Editing a minibinder against a DUF1840 domain-containing protein

The target was a DUF1840 domain-containing protein: MLVVFHSKAAAEVLMFSKHALPILKAAGKPYTDTLPERGVITRDQLDAAIKGIEQAIASDTESEFPDDHNDNNDSKEHPIAQPVSFRRRAFPLLAMLRLSREHDADVIWEPAPTW

The starting minibinder was: SSEEEEIEFRRLYNRAKRLLDEALEYGILSKKGVEDILKYLKDIGDAENAAYIVNILMMALHKYKRRQAKAQQ

In silico complex, binder last:
Amino acid sequence: MLVVFHSKAAAEVLMFSKHALPILKAAGKPYTDTLPERGVITRDQLDAAIKGIEQAIASDTESEFPDDHNDNNDSKEHPIAQPVSFRRRAFPLLAMLRLSREHDADVIWEPAPTW
Amino acid sequence: SSEEEEIEFRRLYNRAKRLLDEALEYGILSKKGVEDILKYLKDIGDAENAAYIVNILMMALHKYKRRQAKAQQ
Repeated sequence: MLVVFHSKAAAEVLMFSKHALPILKAAGKPYTDTLPERGVITRDQLDAAIKGIEQAIASDTESEFPDDHNDNNDSKEHPIAQPVSFRRRAFPLLAMLRLSREHDADVIWEPAPTW
Repeated sequence: SSEEEEIEFRRLYNRAKRLLDEALEYGILSKKGVEDILKYLKDIGDAENAAYIVNILMMALHKYKRRQAKAQQ
């Protein structure tokens, strides 16, 4: 299912609920297996949410050893063929949360409209 | 299912086209830049990557419009 995040401080963000779930768990939400179709990150929760997501990104990046892709070897890497990382998936929402903290705005999500 | 993923890709691709037309109109992207992004999207054909591109385009257009509003005031 595709969800949309809204904030008055930022452009909306589209994400599949299966990808949003681990990001929102990192943000401190108590979800386990299923993302609620609608929800909110209130302005009071933004700082903790941002720090939680940043910590999860740091943990994920450190567990992916750079040695698996030795830069001293030929640069025949296929960046587009690599699986989408947690950091890449989280980036647009993290950007929205940072802008929302700066502008003291809530962040909400809901099912994306059918276009 | 893969049918639902294909439907979502088509919707996201069409939305990306509309955002790219807007970016071209504002001069944020060149015609070549638009063509390159559309080719990338067709080559990948993946709904997740299409959603990511749509997000990046929406962020870029939002930033541009805020700068234009500031410059007009």

All structures and outcomes below were computed, and none was measured in an experiment.

1. The first mutant carried M58I in binder helix 3, where Met58 lay against target Glu12 and Leu14. The predicted binding call was a large loss, so the starting design stayed. Ile58 reached Glu12 but not Leu14, and other helix 3 residues lost contacts with target Phe91, Pro92 and His103. In this setting, the shorter, branched side chain may have seated the helix less well.

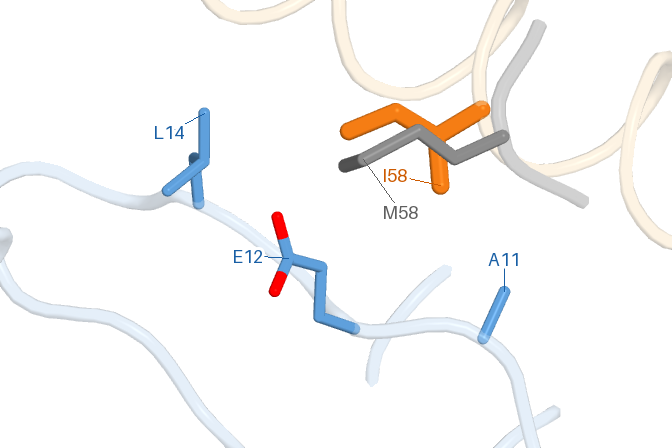
M58I with target Ala11, Glu12 and Leu14, showing the old side chain in gray, the new one in orange and target residues in blue. Here and below, any dashes link polar atoms that lie close in one sampled model; the text goes by what most predictions agree on, which may be fewer bonds.

2. R11L and M58K came together. Binder Arg11, in helix 1, had rested on target Thr114, and Met58 on Glu12 and Leu14. The mutant's modelled binding fell far below the best design so far. Lys58 formed a salt bridge with Glu12 but gave up Leu14, and Leu11 only grazed target Trp115. The binder shifted, and its Arg15 lost its own bridge to Glu12, so the lysine may have merely replaced an existing charge pair at the cost of hydrophobic packing.

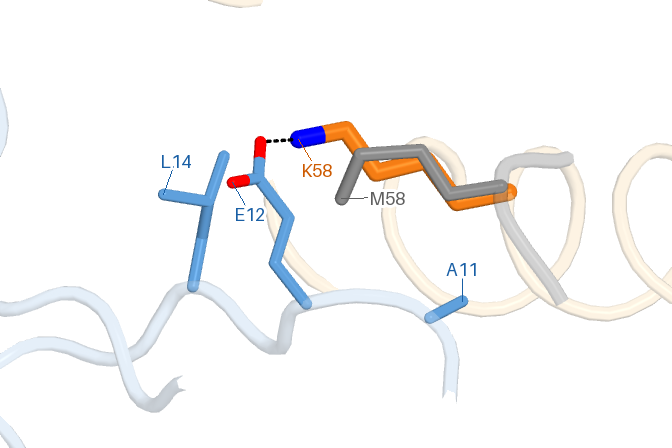
M58K beside target Ala11, Glu12 and Leu14.

3. This mutant combined Y40F, E48L and N55S. Binder Tyr40, in helix 2, had brushed target Arg88. In helix 3, Glu48 had touched target His19 and Val84 and paired with Arg89, while Asn55 sat against target Val13, Leu14 and Pro92 and hydrogen-bonded to the Leu14 backbone. Benchmarked against the best design so far, the mutant ranked lower for predicted binding. Phe40 found target Ile80, and Leu48 met target Phe16 and His19, but the salt bridge was gone. Ser55 kept the backbone bond without packing against Leu14. The added nonpolar contacts apparently did not repay those losses.

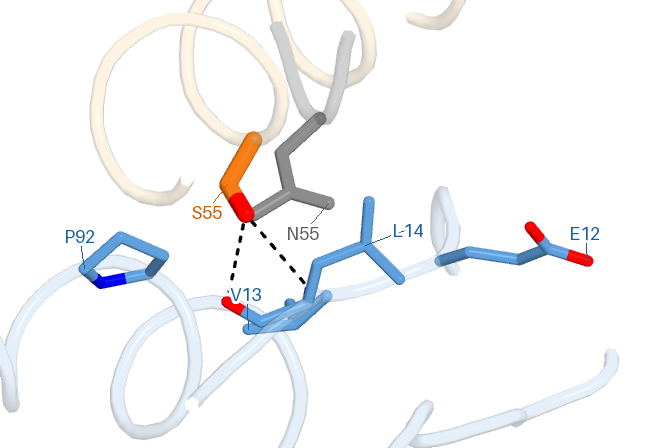
N55S with target Glu12, Val13, Leu14 and Pro92.

4. R15L replaced a helix 1 arginine that paired with target Glu12 and leaned on Trp115. With this edit, the complex was predicted to hold about as well as before, and Arg15 was retained. Leu15 still touched Trp115, which suggests that the salt bridge added little. Charge pairs often gain scarcely more than they pay to shed water.

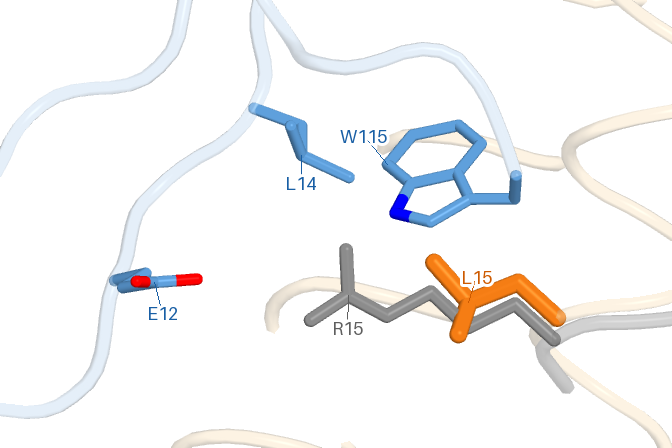
R15L near target Glu12, Leu14 and Trp115.

5. R66L removed a helix 3 arginine that hydrogen-bonded to target His103 and the backbone of Ala9. The computed binding call was essentially no change, and the edit was not kept. Leu66 made no lasting contact with the target, so the arginine's bonds were probably dispensable.

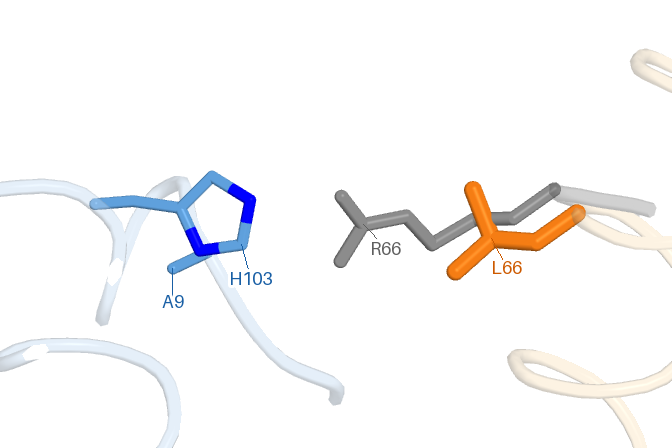
R66L with target Ala9 and His103.

6. H62W enlarged a helix 3 residue that sat against target Ala10 and Ala11. The mutant's predicted binding roughly paralleled the best design so far, which remained the starting sequence. Trp62 covered the same loop and extended to Ala9. There seemed to be room for a larger ring over these small residues, though the extra coverage brought no clear benefit alone.

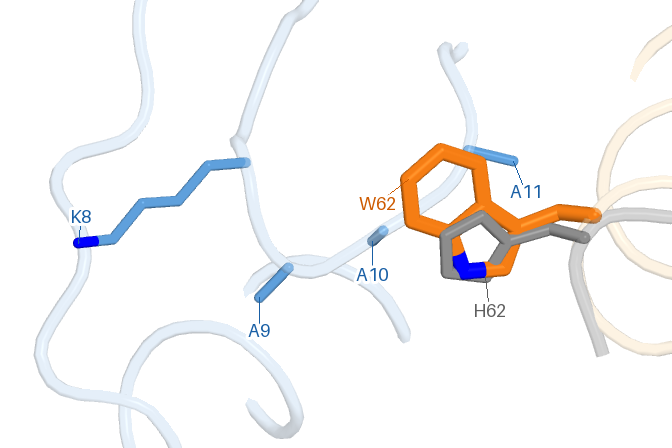
H62W beside target Lys8, Ala9, Ala10 and Ala11.

7. A47Q and Y52R changed the early part of helix 3, where Ala47 touched target Phe16 and Tyr52 lay against target Arg88 and Pro92. Compared with the best design so far, the mutant ranked far lower for predicted binding. It could not be placed reliably on the target, leaving no new contacts to read. An arginine beside Arg88 may have been repelled, or the glutamine may have crowded Phe16.

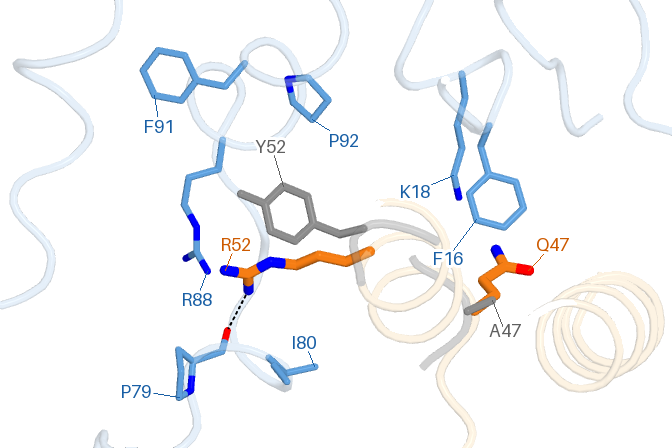
Y52R and A47Q with target Phe16, Lys18, Pro79, Ile80, Arg88, Phe91 and Pro92.

8. R15F, Y40F and H62F put a phenylalanine in each of helices 1, 2 and 3. Arg15 had contacted target Glu12 and Trp115, Tyr40 had skimmed target Arg88, and His62 had met target Ala10 and Ala11. The modelled complex stayed about as strong as before, and none of the edits was carried forward. Phe15 lay against target Leu14 and Trp115, Phe62 spanned Ala9 through Ala11, and Phe40 had no stable partner. This fitted the tolerance already seen at binder positions 15 and 62.

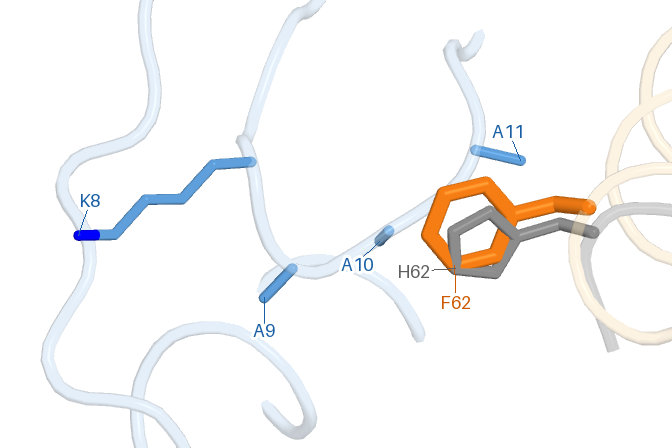
H62F with target Lys8, Ala9, Ala10 and Ala11.

9. Next came E8W, N55F and R66H. Glu8, in helix 1, had touched target Phe16, Asn55 had bonded to the target strand at Leu14, and Arg66 had bonded to target Ala9 and His103. The predicted binding call was a large loss, and no dependable binding geometry emerged. N55F is a plausible suspect, since phenylalanine adds bulk and cannot make a side-chain hydrogen bond to the strand, but the edits were not separated.

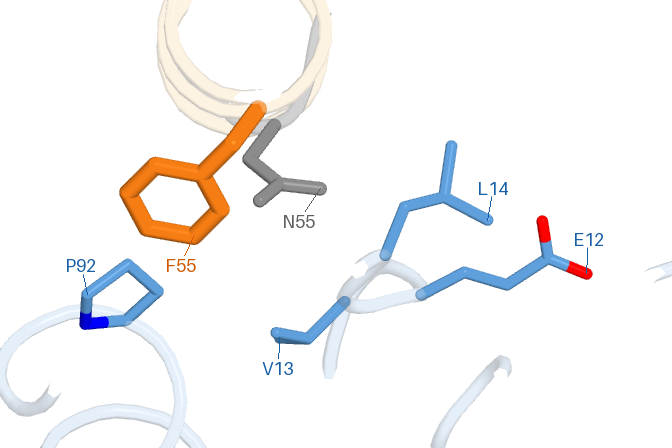
N55F near target Glu12, Val13, Leu14 and Pro92.

10. E48M, V54F and H62L all fell in helix 3. Glu48 had contacted target His19, Val84 and Arg89, Val54 had only just reached target Leu14, and His62 had rested on the target's alanine loop. In computed binding, the mutant underperformed the best design so far by a wide margin. Its position on the target was too uncertain to assign contacts. Losing the Arg89 salt bridge may have mattered, as may forcing a large ring in beside Leu14.

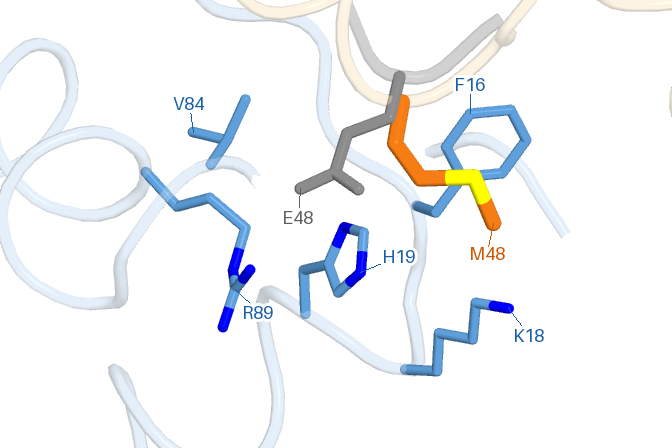
E48M with target Phe16, Lys18, His19, Val84 and Arg89.

11. I56W replaced a helix 3 isoleucine that touched target Phe91. Set against the best design so far, the mutant ranked lower for predicted binding. Trp56 found no consistent contact, while binder Met59 lost Phe91 and Asn55 lost target Pro92. The indole probably did not fit against this patch and disturbed its neighbours' packing.

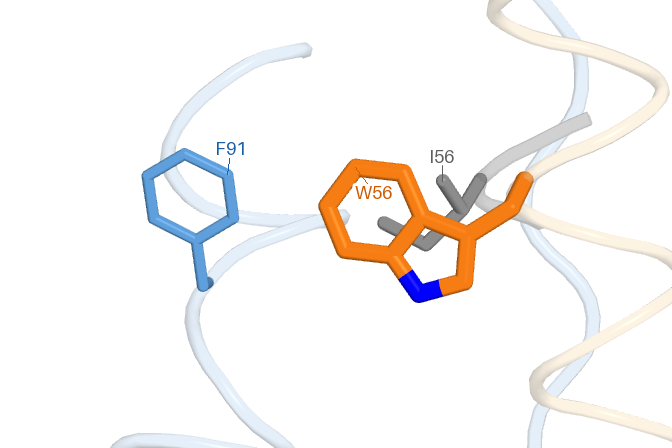
I56W beside target Phe91.

12. N55H was paired with M59F. Asn55 had contacted target Val13, Leu14 and Pro92, and Met59, a helical turn along, had lain against target Phe91 and Pro92. With these edits, the complex was predicted to weaken sharply. The mutant had no trustworthy placement, so contacts could not explain the result, although rings on successive turns could have held helix 3 away from the target strand.

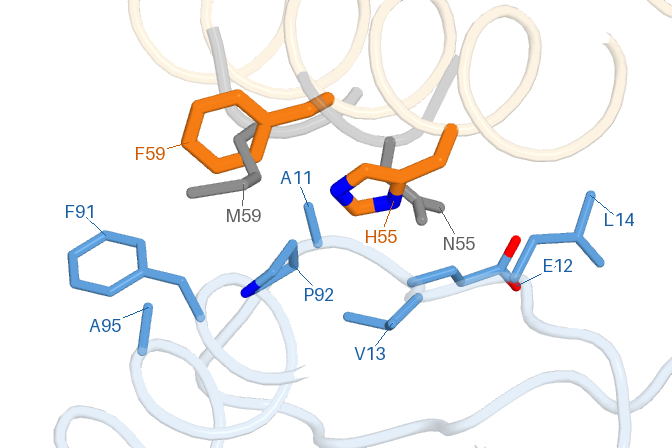
N55H and M59F with target Ala11, Glu12, Val13, Leu14, Phe91, Pro92 and Ala95.

13. This mutant joined A51L with H62W. Ala51, in helix 3, had made no regular contact, while His62 had touched target Ala10 and Ala11. The predicted binding call was a gain, and both edits entered the best design so far. Leu51 reached target Leu14, Met15 and Phe16, and Trp62 again covered Ala9 through Ala11. Binder Arg15 lost its salt bridge, and Ala47 eased off Phe16. Because H62W alone had been neutral, the likeliest explanation is that leucine filled a gap over the hydrophobic strand, possibly with help from the tryptophan.

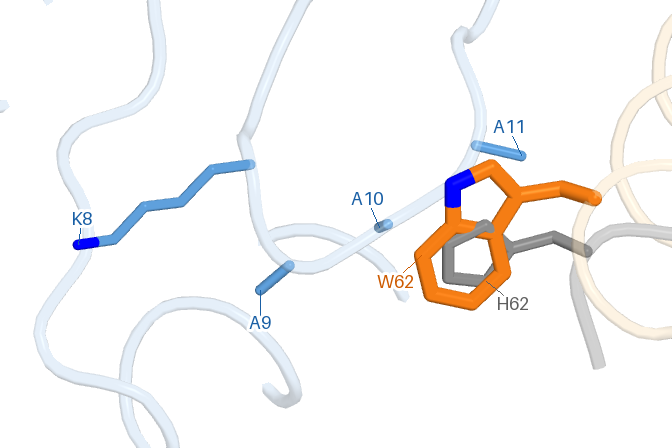
H62W shown with target Lys8, Ala9, Ala10 and Ala11.

14. A47L, N55W and W62V were made on that new background. Ala47 had grazed target Phe16, Asn55 had contacted target Val13 and Leu14, and Trp62 had covered the alanine loop. The mutant's expected binding fell short of the best design so far. Leu47 settled against Phe16, and Trp55 touched target Val13, Phe91 and Pro92 but lacked the Leu14 backbone bond. Val62 reached only target Ala11, and Leu51 lost target Met15. A looser fit along the strand and loop probably outweighed the new packing.

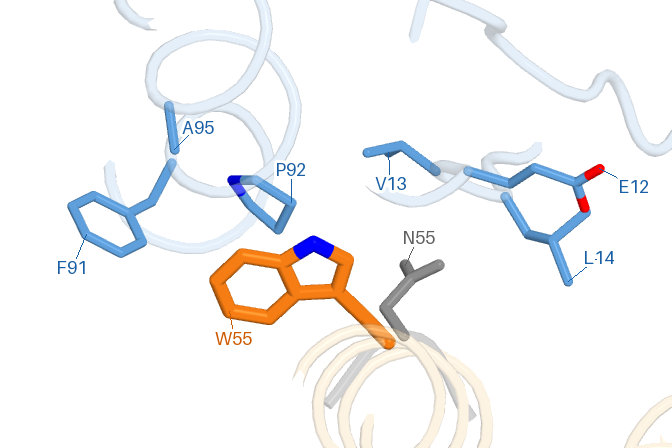
N55W with target Glu12, Val13, Leu14, Phe91, Pro92 and Ala95.

15. M58I was tried again, now alongside Leu51 and Trp62, with Met58 still lying against target Glu12 and Leu14. Benchmarked against the best design so far, the mutant ranked higher for predicted binding, and the edit was kept. This time Ile58 held on to Leu14 as well as Glu12, and binder Arg18 gained contact with target Trp115. The same edit had been very damaging in the first mutant, so Leu51 and Trp62 may have positioned the helix where the less flexible isoleucine could fit.

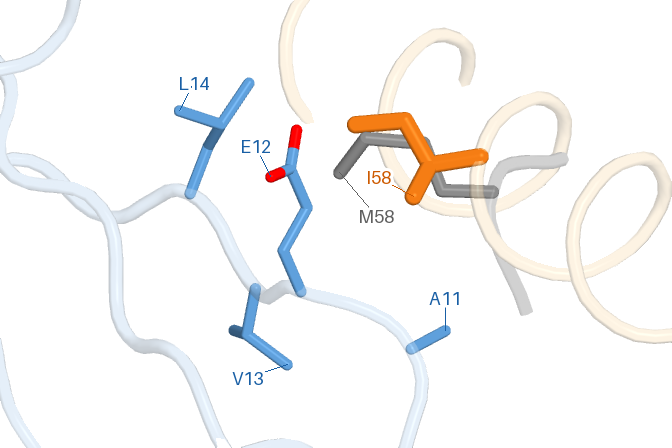
M58I near target Ala11, Glu12, Val13 and Leu14.

16. L51K put a charge in place of the leucine that lay across target Leu14, Met15 and Phe16. Owing to this edit, the modelled complex weakened greatly, and Leu51 stayed. No reliable bound arrangement was found. The likely reason is the cost of burying lysine's charged tip against a nonpolar surface, a cost that neither alanine nor leucine had to pay.

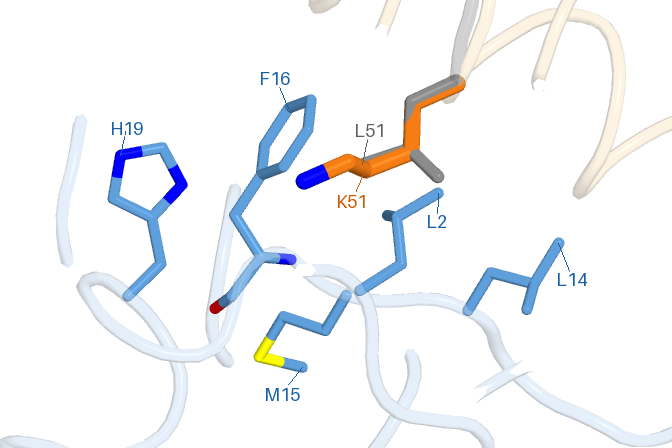
L51K, laid onto the earlier design's pose, with target Leu2, Leu14, Met15, Phe16 and His19.

17. R11N, R18I and M59Q were made together. In helix 1, Arg11 had bonded to the backbone of target Ala112 and Pro113, and Arg18 had touched target Trp115. Met59 by now rested on target Ala11. The computed binding call was a gain, and all three edits were kept. Asn11 bonded to the backbone of Pro113 and Trp115 and nestled against Thr114 and Trp115, while Ile18 and Gln59 kept their predecessors' partners. Binder Asn14 gained packing and a backbone bond with Trp115, and Glu48 reached target Phe16. Shorter side chains may have let the target's tail lie closer to helix 1, though no single edit can take the credit.

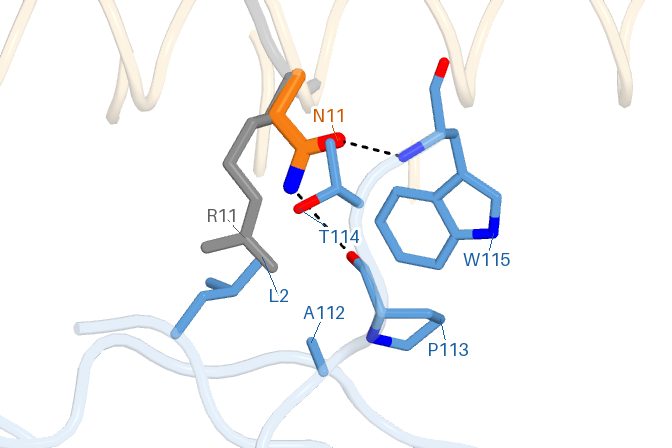
R11N with target Leu2, Ala112, Pro113, Thr114 and Trp115.

The best design overall carried R11N, R18I, A51L, M58I, M59Q and H62W, and its predicted binding ranked far above the start: SSEEEEIEFRNLYNRAKILLDEALEYGILSKKGVEDILKYLKDIGDAENALYIVNILIQALWKYKRRQAKAQQ

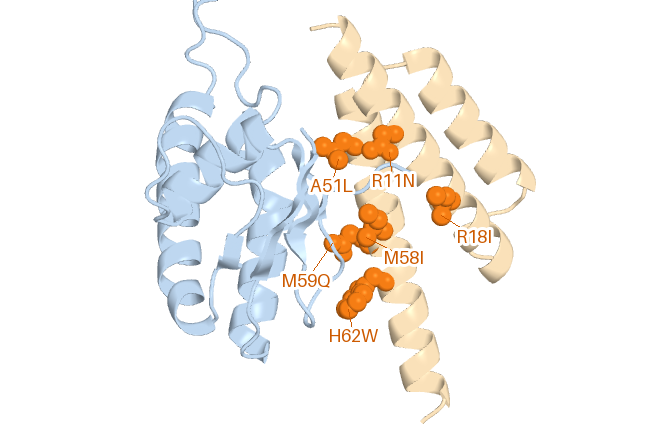
The whole final complex, with the target in pale blue, the binder in pale orange and side chains that differ from the start as orange spheres.

The predictions favored a binder whose helix 3 followed the target from Ala9 to Phe16. That meant a hydrophobic leucine at binder position 51 over Leu14, Met15 and Phe16, and a compact asparagine at 55 bonding to the Leu14 backbone. Position 58 suited a nonpolar side chain that stayed in touch with Leu14, with isoleucine preferred only once Leu51 and Trp62 were present. At the ends of this stretch, binder Glu48 paired with target Arg89, and a ring at 62 covered the alanine loop.

On helix 1, the favored design held the target's tail through backbone bonds from Asn11 and Asn14, with Arg15 and Ile18 against target Trp115. Binder Glu8 and Leu12 added packing against target Phe16. The polar contacts of binder Arg15 and Arg66 appeared optional.

The predictions disfavored lysine at binder position 51 and tryptophan at 56. Every mutant that replaced Glu48 or Asn55 also fared worse, as did those with Arg52 or Lys58, although these always carried other edits too. They leaned toward keeping the Arg89 salt bridge, leaving bulky rings out of position 55 and keeping positive charge off the target's hydrophobic strand.